# Redesigning a minibinder against an Actinidia C2 domain-containing protein

The starting design is an 85-residue minibinder that sits with one of its β-strands alongside a strand of its target, a C2 domain-containing protein from Actinidia. The target sequence may represent just one domain of that protein. Every structure and binding outcome here is computed, and none is measured.

Target sequence: MFPYSLSSLQKGKMKMDEDDDELILHVAIRFAEGIDKDNMGADADQRTYQVFGWGRPDMEFHTQVVNGKPDPIWMMTFHMWMRDPWMWTHLHLEVVRTGSKSDPGSSSGTVLVGRAQIPLPREIGIAIGGKYNLVRHVKPISVVGCICVAMEITKKE

Starting binder: MEKFRVEVEKEDEDTLVARAYRIVEDGPDEELISVELDLNYPDAEGTQYLPLYFIDGDGNLRYAAVLARIEDDEITYKVRYESAN

Here is the predicted structure of the unmutated complex.
């Protein structure tokens, strides 16, 4: 009987093979639903939305800006080399509103709508996905809609 | 000094893809990153924006913005390169 090494077991949750393999994270950003309800009114059809995402903070991606009527749809898939794969534990997503004529103070910048933190797939070749709650981390903490996302990790050929 | 190219193409009836490559003298060009857009919406007209962020061979973060226009099954596009913010 051999003892388990905690460092081996803990790092093994992302361990798909030996070091040096190149891994690609595939992220599909599909759509969001039920977002930004606090900014209702006459300018609802003028709202535009964008998603920012990362697996590690220095490797960010973003979608194009889309209209949010009735809900924002992006349908974009990103394929990213997972440099230093042990640093990748979650996909972090931020949904932002990129402008509104009824909100002149934010016309030059983005306004955070909500965040999601989604654990990465545990195995190569196993896709995960679905709808994930978007949360605003201000007091009180609230769910502000959801985002539909899918992910898979594969080896680079 | 590295050279890059971006190709934009329609892979399926419903998929627009942008790929960034590093141009290599001693073999096939190396794909760095790609982004796909599903065009399976009614009336996918106008300009589509496909951002490509990648790390070049010197370790510098690079950004290519692809603005693509699809008309009558023809794709025209512009690529703008700049340092990422």
């Amino acid at each position: 009987m051999f003892p388990y090494s905690l460092s081996s077991l803990q790092k093994g949750k992302m361990k798909m093979d030996e070091d040096d393999d190149e891994l690609i994270l595939h992220v599909a950003i599909r759509f969001a639903e039920g977002i930004d309800k606090d900014n209702m009114g006459a300018d609802a059809d003028q709202r535009t939305y964008q998603v920012f995402g990362w697996g590690r903070p220095d490797m960010e991606f973003h979608t194009q800006v889309v209209n949010g009527k009735p809900d924002p749809i992006w349908m974009m898939t990103f394929h990213m080399w997972m440099r230093d794969p042990w640093m990748w534990t979650h996909l972090h997503l931020e949904v932002v509103r990129t402008g509104s004529k009824s909100d002149p103070g934010s016309s030059s910048g983005t306004v955070l709508v909500g965040r999601a933190q989604i654990p990465l797939p545990r195995e190569i070749g196993i896709a995960i996905g679905g709808k994930y709650n978007l949360v605003r981390h201000v007091k009180p903490i609230s769910v502000v809609g959801c985002i539909c996302v899918a992910m898979e990790i594969t080896k680079k050929e | 000094m590295e050279k890059f190219r971006v190709e934009v193409e329609k892979e399926d009836e419903d998929t627009l893809v942008a790929r960034a490559y590093r141009i290599v003298e001693d073999g096939p060009d190396e794909e760095l990153i790609s982004v796909e857009l599903d065009l399976n919406y009614p009336d996918a007209e106008g300009t589509q924006y496909l951002p490509l962020y990648f790390i070049d061979g010197d370790g510098n973060l690079r950004y290519a913005a692809v603005l693509a226009r699809i008309e009558d099954d023809e794709i025209t596009y512009k690529v703008r390169y700049e340092s990422a913010n």

In the binder's strand 3, Ser34, Glu36 and Asp38 make backbone hydrogen bonds with the target's His79, Thr77 and Met75, respectively, joining the two proteins like neighbouring strands in a sheet. The binder's Val35 rests against target Phe78, and its loop residue Tyr41 covers target Ile73 and Met75. From strand 4, the binder's Gln48, Tyr49, Pro51 and Tyr53 meet a patch formed by target His62 and Gln64.

At each step, a script makes one or more swaps in the running best, the most favorably predicted binder so far, and the variant is compared with it.

## Strand 3 and the surrounding sheet

In step 1, Val35→Leu/Gln48→Leu leaves the binder's predicted hold on the target far looser than that of the starting design. The variant has no reliable placement, so its contacts cannot be read. Valine is branched close to the backbone and suits a strand, and leucine may fit less well against target Phe78. At position 48, leucine cannot reproduce glutamine's side-chain hydrogen bonding, which may cost the link to target Gln64. Either swap could be responsible, and both are dropped.

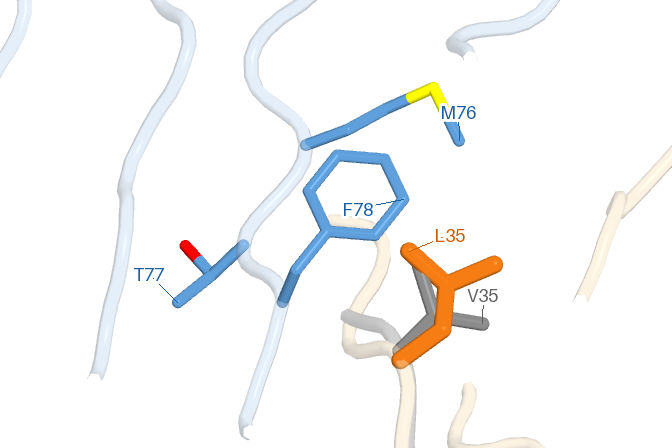
Val35→Leu beside target Met76, Thr77 and Phe78, with the old side chain in gray, the new one in orange and target residues in blue. Only one of the repeated predictions is pictured each time, with dashes for its possible hydrogen bonds; the text counts only contacts that most of the models share.

In step 2, the Ile33→Met variant gains a great deal of predicted affinity. In strand 3, the binder's Ile33 only grazes target His79 and Met80, whereas methionine settles against target Phe78 and Met80. Its long, flexible, nonpolar side chain plausibly completes a hydrophobic contact that isoleucine leaves unfinished in this design. Nearby, the binder's Glu31 picks up a backbone hydrogen bond to target Lys156. This variant becomes the running best.

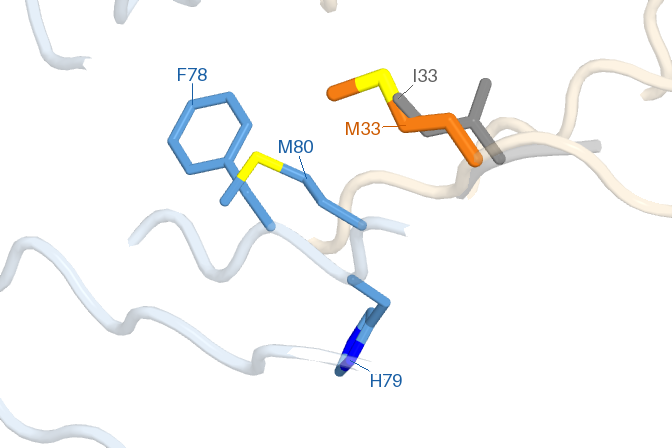
Ile33→Met with target Phe78, His79 and Met80.

In step 3, Val17→Arg/Ser34→Ala is predicted to be a much weaker binder than the running best, and no dependable bound arrangement emerges. The binder's Val17, in strand 2, has no stable contact with the target. Its Ser34 bonds to target His79 through the backbone, which alanine could also do, so the contacts do not explain the result. Arginine might disturb the binder's own fold, but the two swaps cannot be separated. Neither is kept.

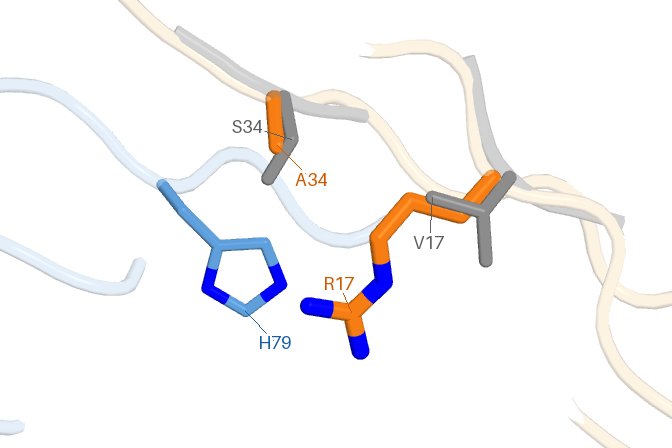
Val17→Arg/Ser34→Ala overlaid on the earlier design's pose, with target His79.

In step 4, the binder carrying Met33→Asn falls far below the running best in predicted binding. Methionine's contacts with target Phe78 and Met80 give way to a complex with no trustworthy orientation. Asparagine is shorter and polar, and burying its amide against those nonpolar side chains would probably sacrifice hydrogen bonds to water with little in return. The binder keeps Met33.

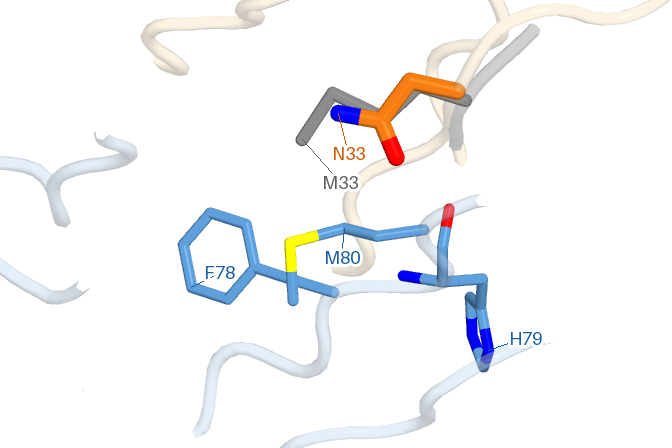
Met33→Asn overlaid on the earlier design's pose, near target Phe78, His79 and Met80.

## Strand 5 and the strand pairing

In step 5, Leu61→Arg tightens the binder's predicted hold on the target. The binder's Leu61, in strand 5, only brushes the target's acidic Asp58 and Glu60. Arginine brings both reach and a positive charge, and it forms a salt bridge with target Glu60. Giving that acidic surface a complementary partner is the likely source of the gain. Arg61 joins Met33 in the running best.

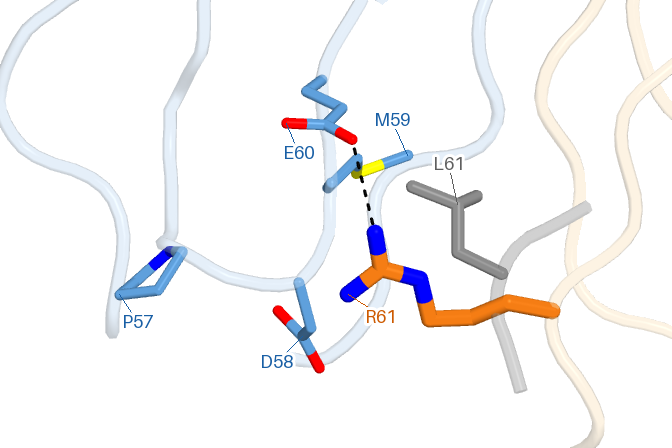
Leu61→Arg with target Pro57, Asp58, Met59 and Glu60.

In step 6, the Glu31→Asp/Glu36→Arg variant loses much of its predicted affinity and cannot be placed on the target with confidence. In the running best, the binder's Glu31 now has only a glancing contact with target Lys156. Its Glu36 does more, pairing with the backbone of target Thr77 while lying against and hydrogen-bonding to target His79. Arginine is larger and oppositely charged, and may be a poor partner for that histidine. The shortening at position 31 could also contribute, and both swaps are discarded.

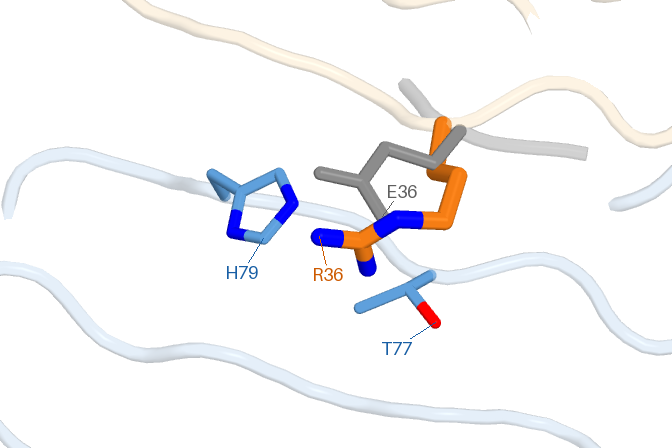
Glu36→Arg overlaid on the earlier design's pose, near target Thr77 and His79.

In step 7, Met33→Glu/Tyr63→Phe is expected to bind far more weakly than the running best. No convincing complex forms. The glutamate would put a charge where methionine meets target Phe78 and Met80, which echoes the trouble with asparagine. The binder's Tyr63, in strand 5, leans on target His62, and phenylalanine preserves its ring while removing the hydroxyl. Chemistry makes position 33 the likelier cause, though this step alone cannot establish it. The running best stands.

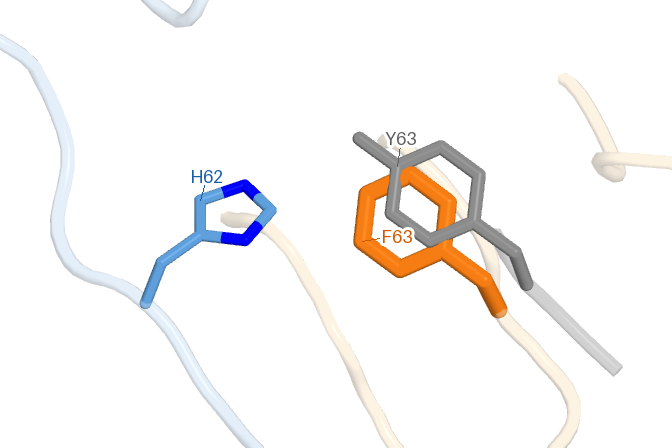
Tyr63→Phe overlaid on the earlier design's pose, beside target His62.

In step 8, the binder carrying Glu31→Gln/Glu36→Ile greatly underperforms the running best in predicted binding. Gln31 gives up the faint contact with target Lys156. Ile36 merely skims target Met75 and Thr77, without glutamate's bonds to target Thr77 and His79. The losses spread, as the binder's Met33 leaves target Met80 and its Tyr49 loses both packing and hydrogen bonding with target His62. This suggests that a polar contact at position 36 helps seat the whole binder, although Gln31 may play a part. Neither swap goes forward.

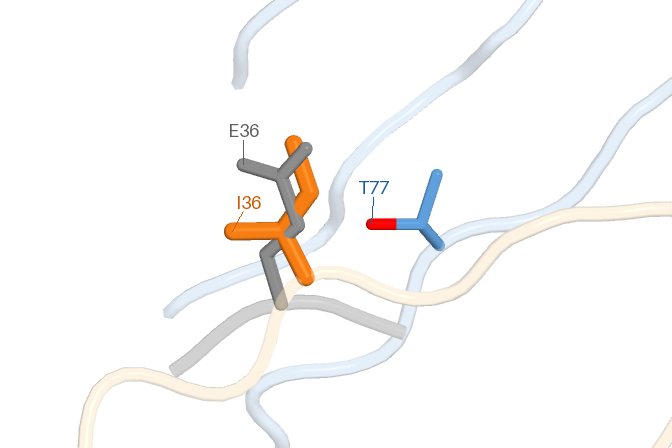
Glu36→Ile near target Thr77, with the earlier binder overlaid on the variant's pose.

## Strand 4 and the contacts around target His79

In step 9, Ile55→Arg leaves the predicted hold on the target about as it was. The binder's Ile55, in strand 4, rests on target Arg83, while arginine lies against target Asp58 instead. The charges are complementary, but no salt bridge appears, so the swap seems to trade one modest contact for another. The running best retains Ile55.

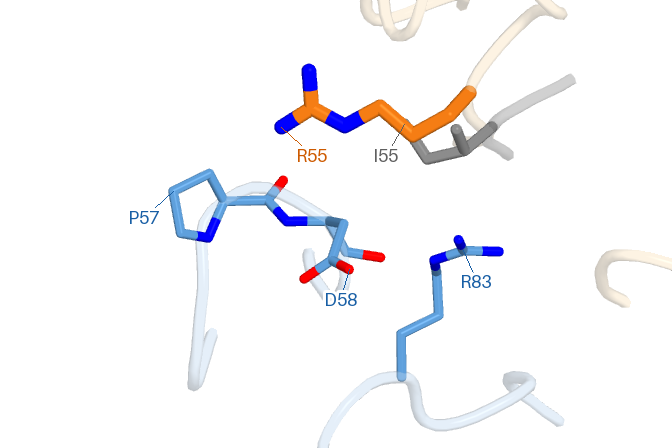
Ile55→Arg with target Pro57, Asp58 and Arg83.

In step 10, the Glu31→Lys/Ser34→Pro variant suffers a large drop in predicted affinity, and its position on the target is unresolved. Proline has no backbone amide hydrogen and restricts the chain's shape, so it could well disrupt the pairing that Ser34 makes with target His79. Lysine at position 31 also puts a positive charge near target Lys156. Both explanations are plausible, and both swaps are set aside.

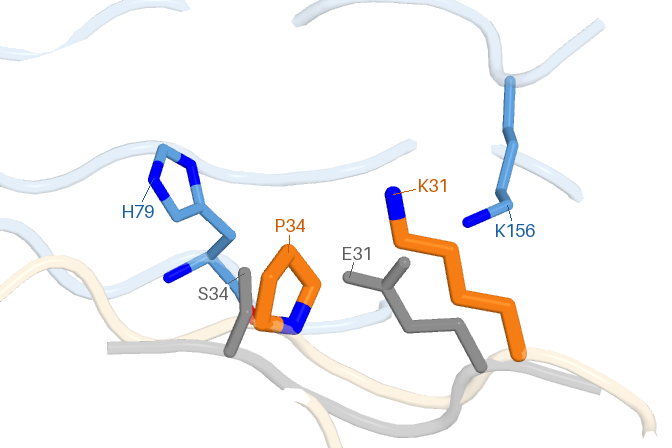
Glu31→Lys/Ser34→Pro overlaid on the earlier design's pose, near target His79 and Lys156.

In step 11, Glu36→Asp/Tyr63→Phe is predicted to be about as effective a binder as the running best. Asp36 preserves the backbone bond to target Thr77, along with the hydrogen bond and close contact with target His79. Phe63 still leans on target His62, though the binder's Tyr49 loses a contact with target Pro104. A shorter carboxylate apparently suffices at position 36. The tolerance of Phe63 here also points more firmly to Glu33 as the problem in step 7. With no gain, the running best is unchanged.

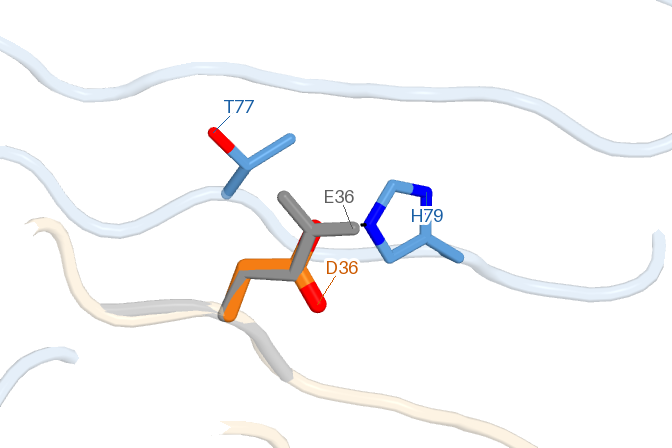
Glu36→Asp with target Thr77 and His79.

In step 12, the binder carrying Glu36→Leu is computed to bind much less well than the running best. Leucine keeps the backbone bond to target Thr77 but loses glutamate's interactions with target His79. The binder shifts, and its Tyr49 no longer lies against target His62 or Pro104. This single swap shows that backbone pairing at position 36 is not enough in the model. Taken with the aspartate, isoleucine and arginine variants, it suggests that target His79 favors a side chain that can accept a hydrogen bond. Glu36 stays.

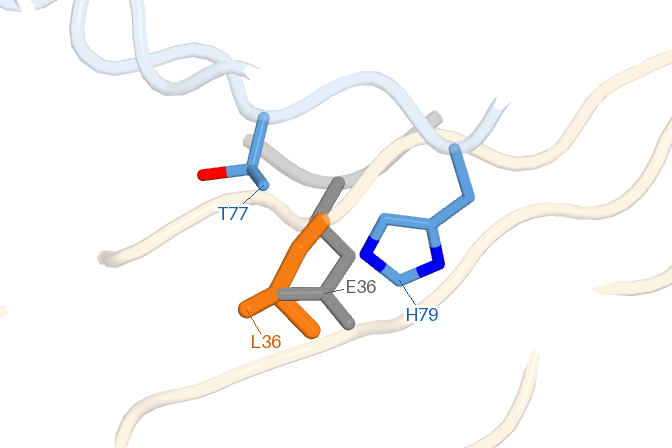
Glu36→Leu with target Thr77 and His79.

## The stretch facing target Phe78 to Trp81

In step 13, Glu31→Pro/Ile55→Arg makes the predicted hold on the target tighter. The binder's Pro31 exchanges glutamate's slight contact with target Lys156 for a seat against target Trp81, and its Leu32 gains a backbone hydrogen bond with that tryptophan, extending the strand pairing. Arg55 leaves target Arg83, lies against target Asp58 and now hydrogen-bonds to the backbone of target Pro57. The binder's Tyr49 loses its contact with target Pro104.

Since Arg55 alone made little difference in step 9, the gain probably depends on Pro31, either by itself or together with the arginine. Proline's ring suits an aromatic neighbour, and here it sits just outside the paired backbone, where its missing amide hydrogen need not matter. Both swaps enter the running best.

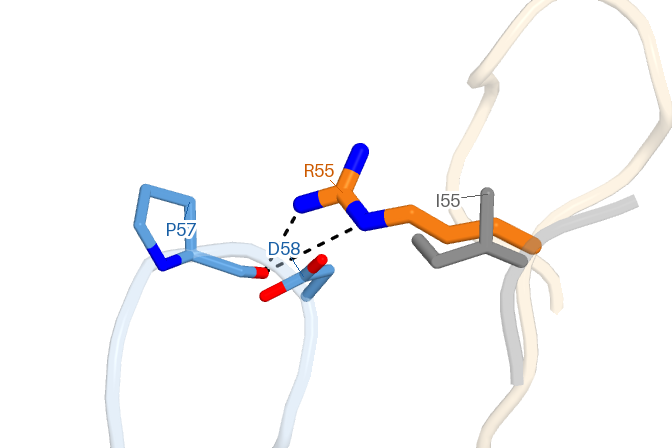
Ile55→Arg near target Pro57 and Asp58, with the earlier binder overlaid on the variant's pose.

In step 14, the Met33→Trp variant loses predicted affinity by a wide margin, with no credible docked arrangement. Tryptophan is hydrophobic, but its broad, rigid rings probably cannot fit where methionine nestles against target Phe78 and Met80. Size and shape seem to matter here as well as polarity. Met33 is retained.

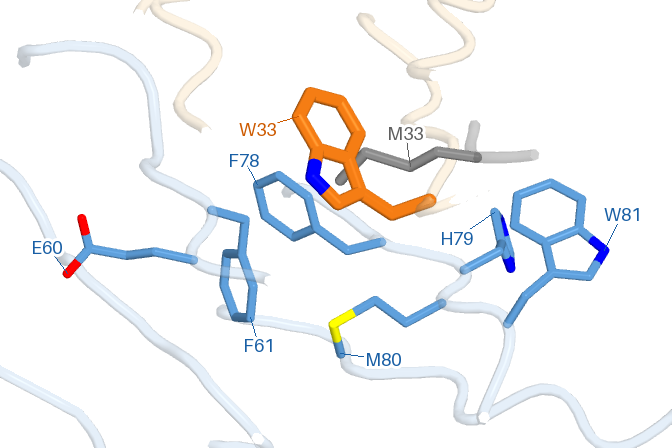
Met33→Trp among target Glu60, Phe61, Phe78, His79, Met80 and Trp81.

In step 15, Met33→Ile is expected to bind about as well as the running best. Isoleucine lacks methionine's contact with target Phe78 but sits against target Met80, which it only grazed in the starting design. Reversing the large gain of step 2 thus costs little, perhaps because Pro31, Arg55 and Arg61 now help hold the binder in place. The value of a swap can depend on the rest of the design. The running best keeps Met33.

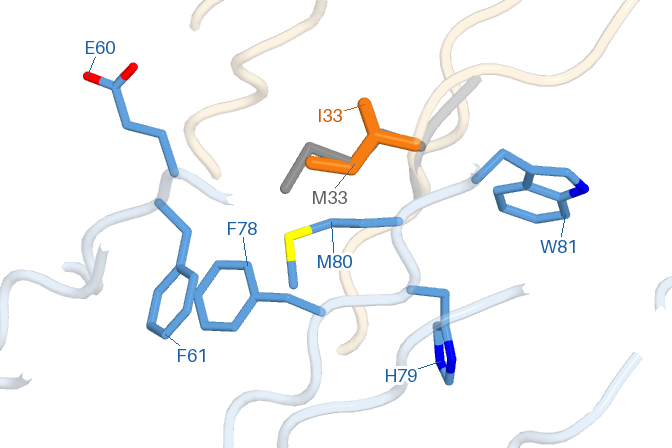
Met33→Ile among target Glu60, Phe61, Phe78, His79, Met80 and Trp81.

## The whole interface

The overall best is the design from step 13, which carries Glu31→Pro/Ile33→Met/Ile55→Arg/Leu61→Arg. It is predicted to bind far better than the starting design, and its interface is modelled with confidence.

Final binder: MEKFRVEVEKEDEDTLVARAYRIVEDGPDEPLMSVELDLNYPDAEGTQYLPLYFRDGDGNRRYAAVLARIEDDEITYKVRYESAN

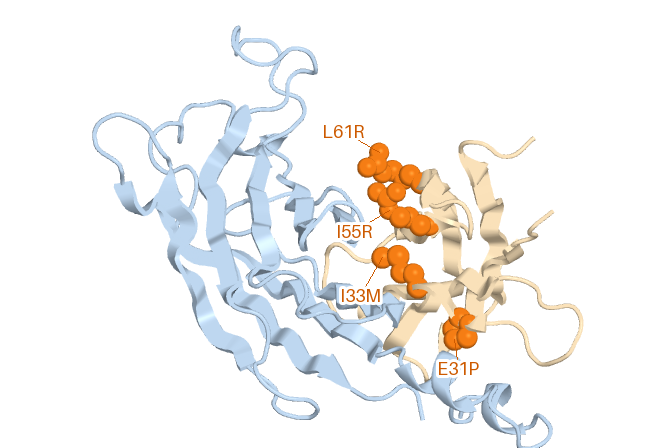
The final complex, with the target in pale blue, the binder in pale orange and side chains that differ from the start as orange spheres.

The predictions favor a binder that pairs strand to strand with the target, using the backbone of positions 32, 34, 36 and 38 against target Trp81, His79, Thr77 and Met75. Along that strand, they favor a medium-sized nonpolar residue at 33, either methionine or, in the final context, isoleucine. They also favor a carboxylate at 36 for target His79, and proline at 31 beside target Trp81, tested only together with Arg55.

Next to the strand, the favored design keeps Val35 against target Phe78, Tyr41 over target Ile73 and Met75, and Gln48, Tyr49, Pro51 and Tyr53 on the patch around target His62 and Gln64, though none of these was varied alone. The target's acidic edge favors arginine at binder position 61 to pair with target Glu60, while the binder's Arg55 brings no predicted benefit by itself.

The predictions argue most directly against asparagine or bulky tryptophan at 33 and leucine at 36. With less certainty, because the swaps came in pairs, they also discourage a charge at 33, isoleucine or arginine at 36, and changes at 34, especially a proline in the middle of the paired strand.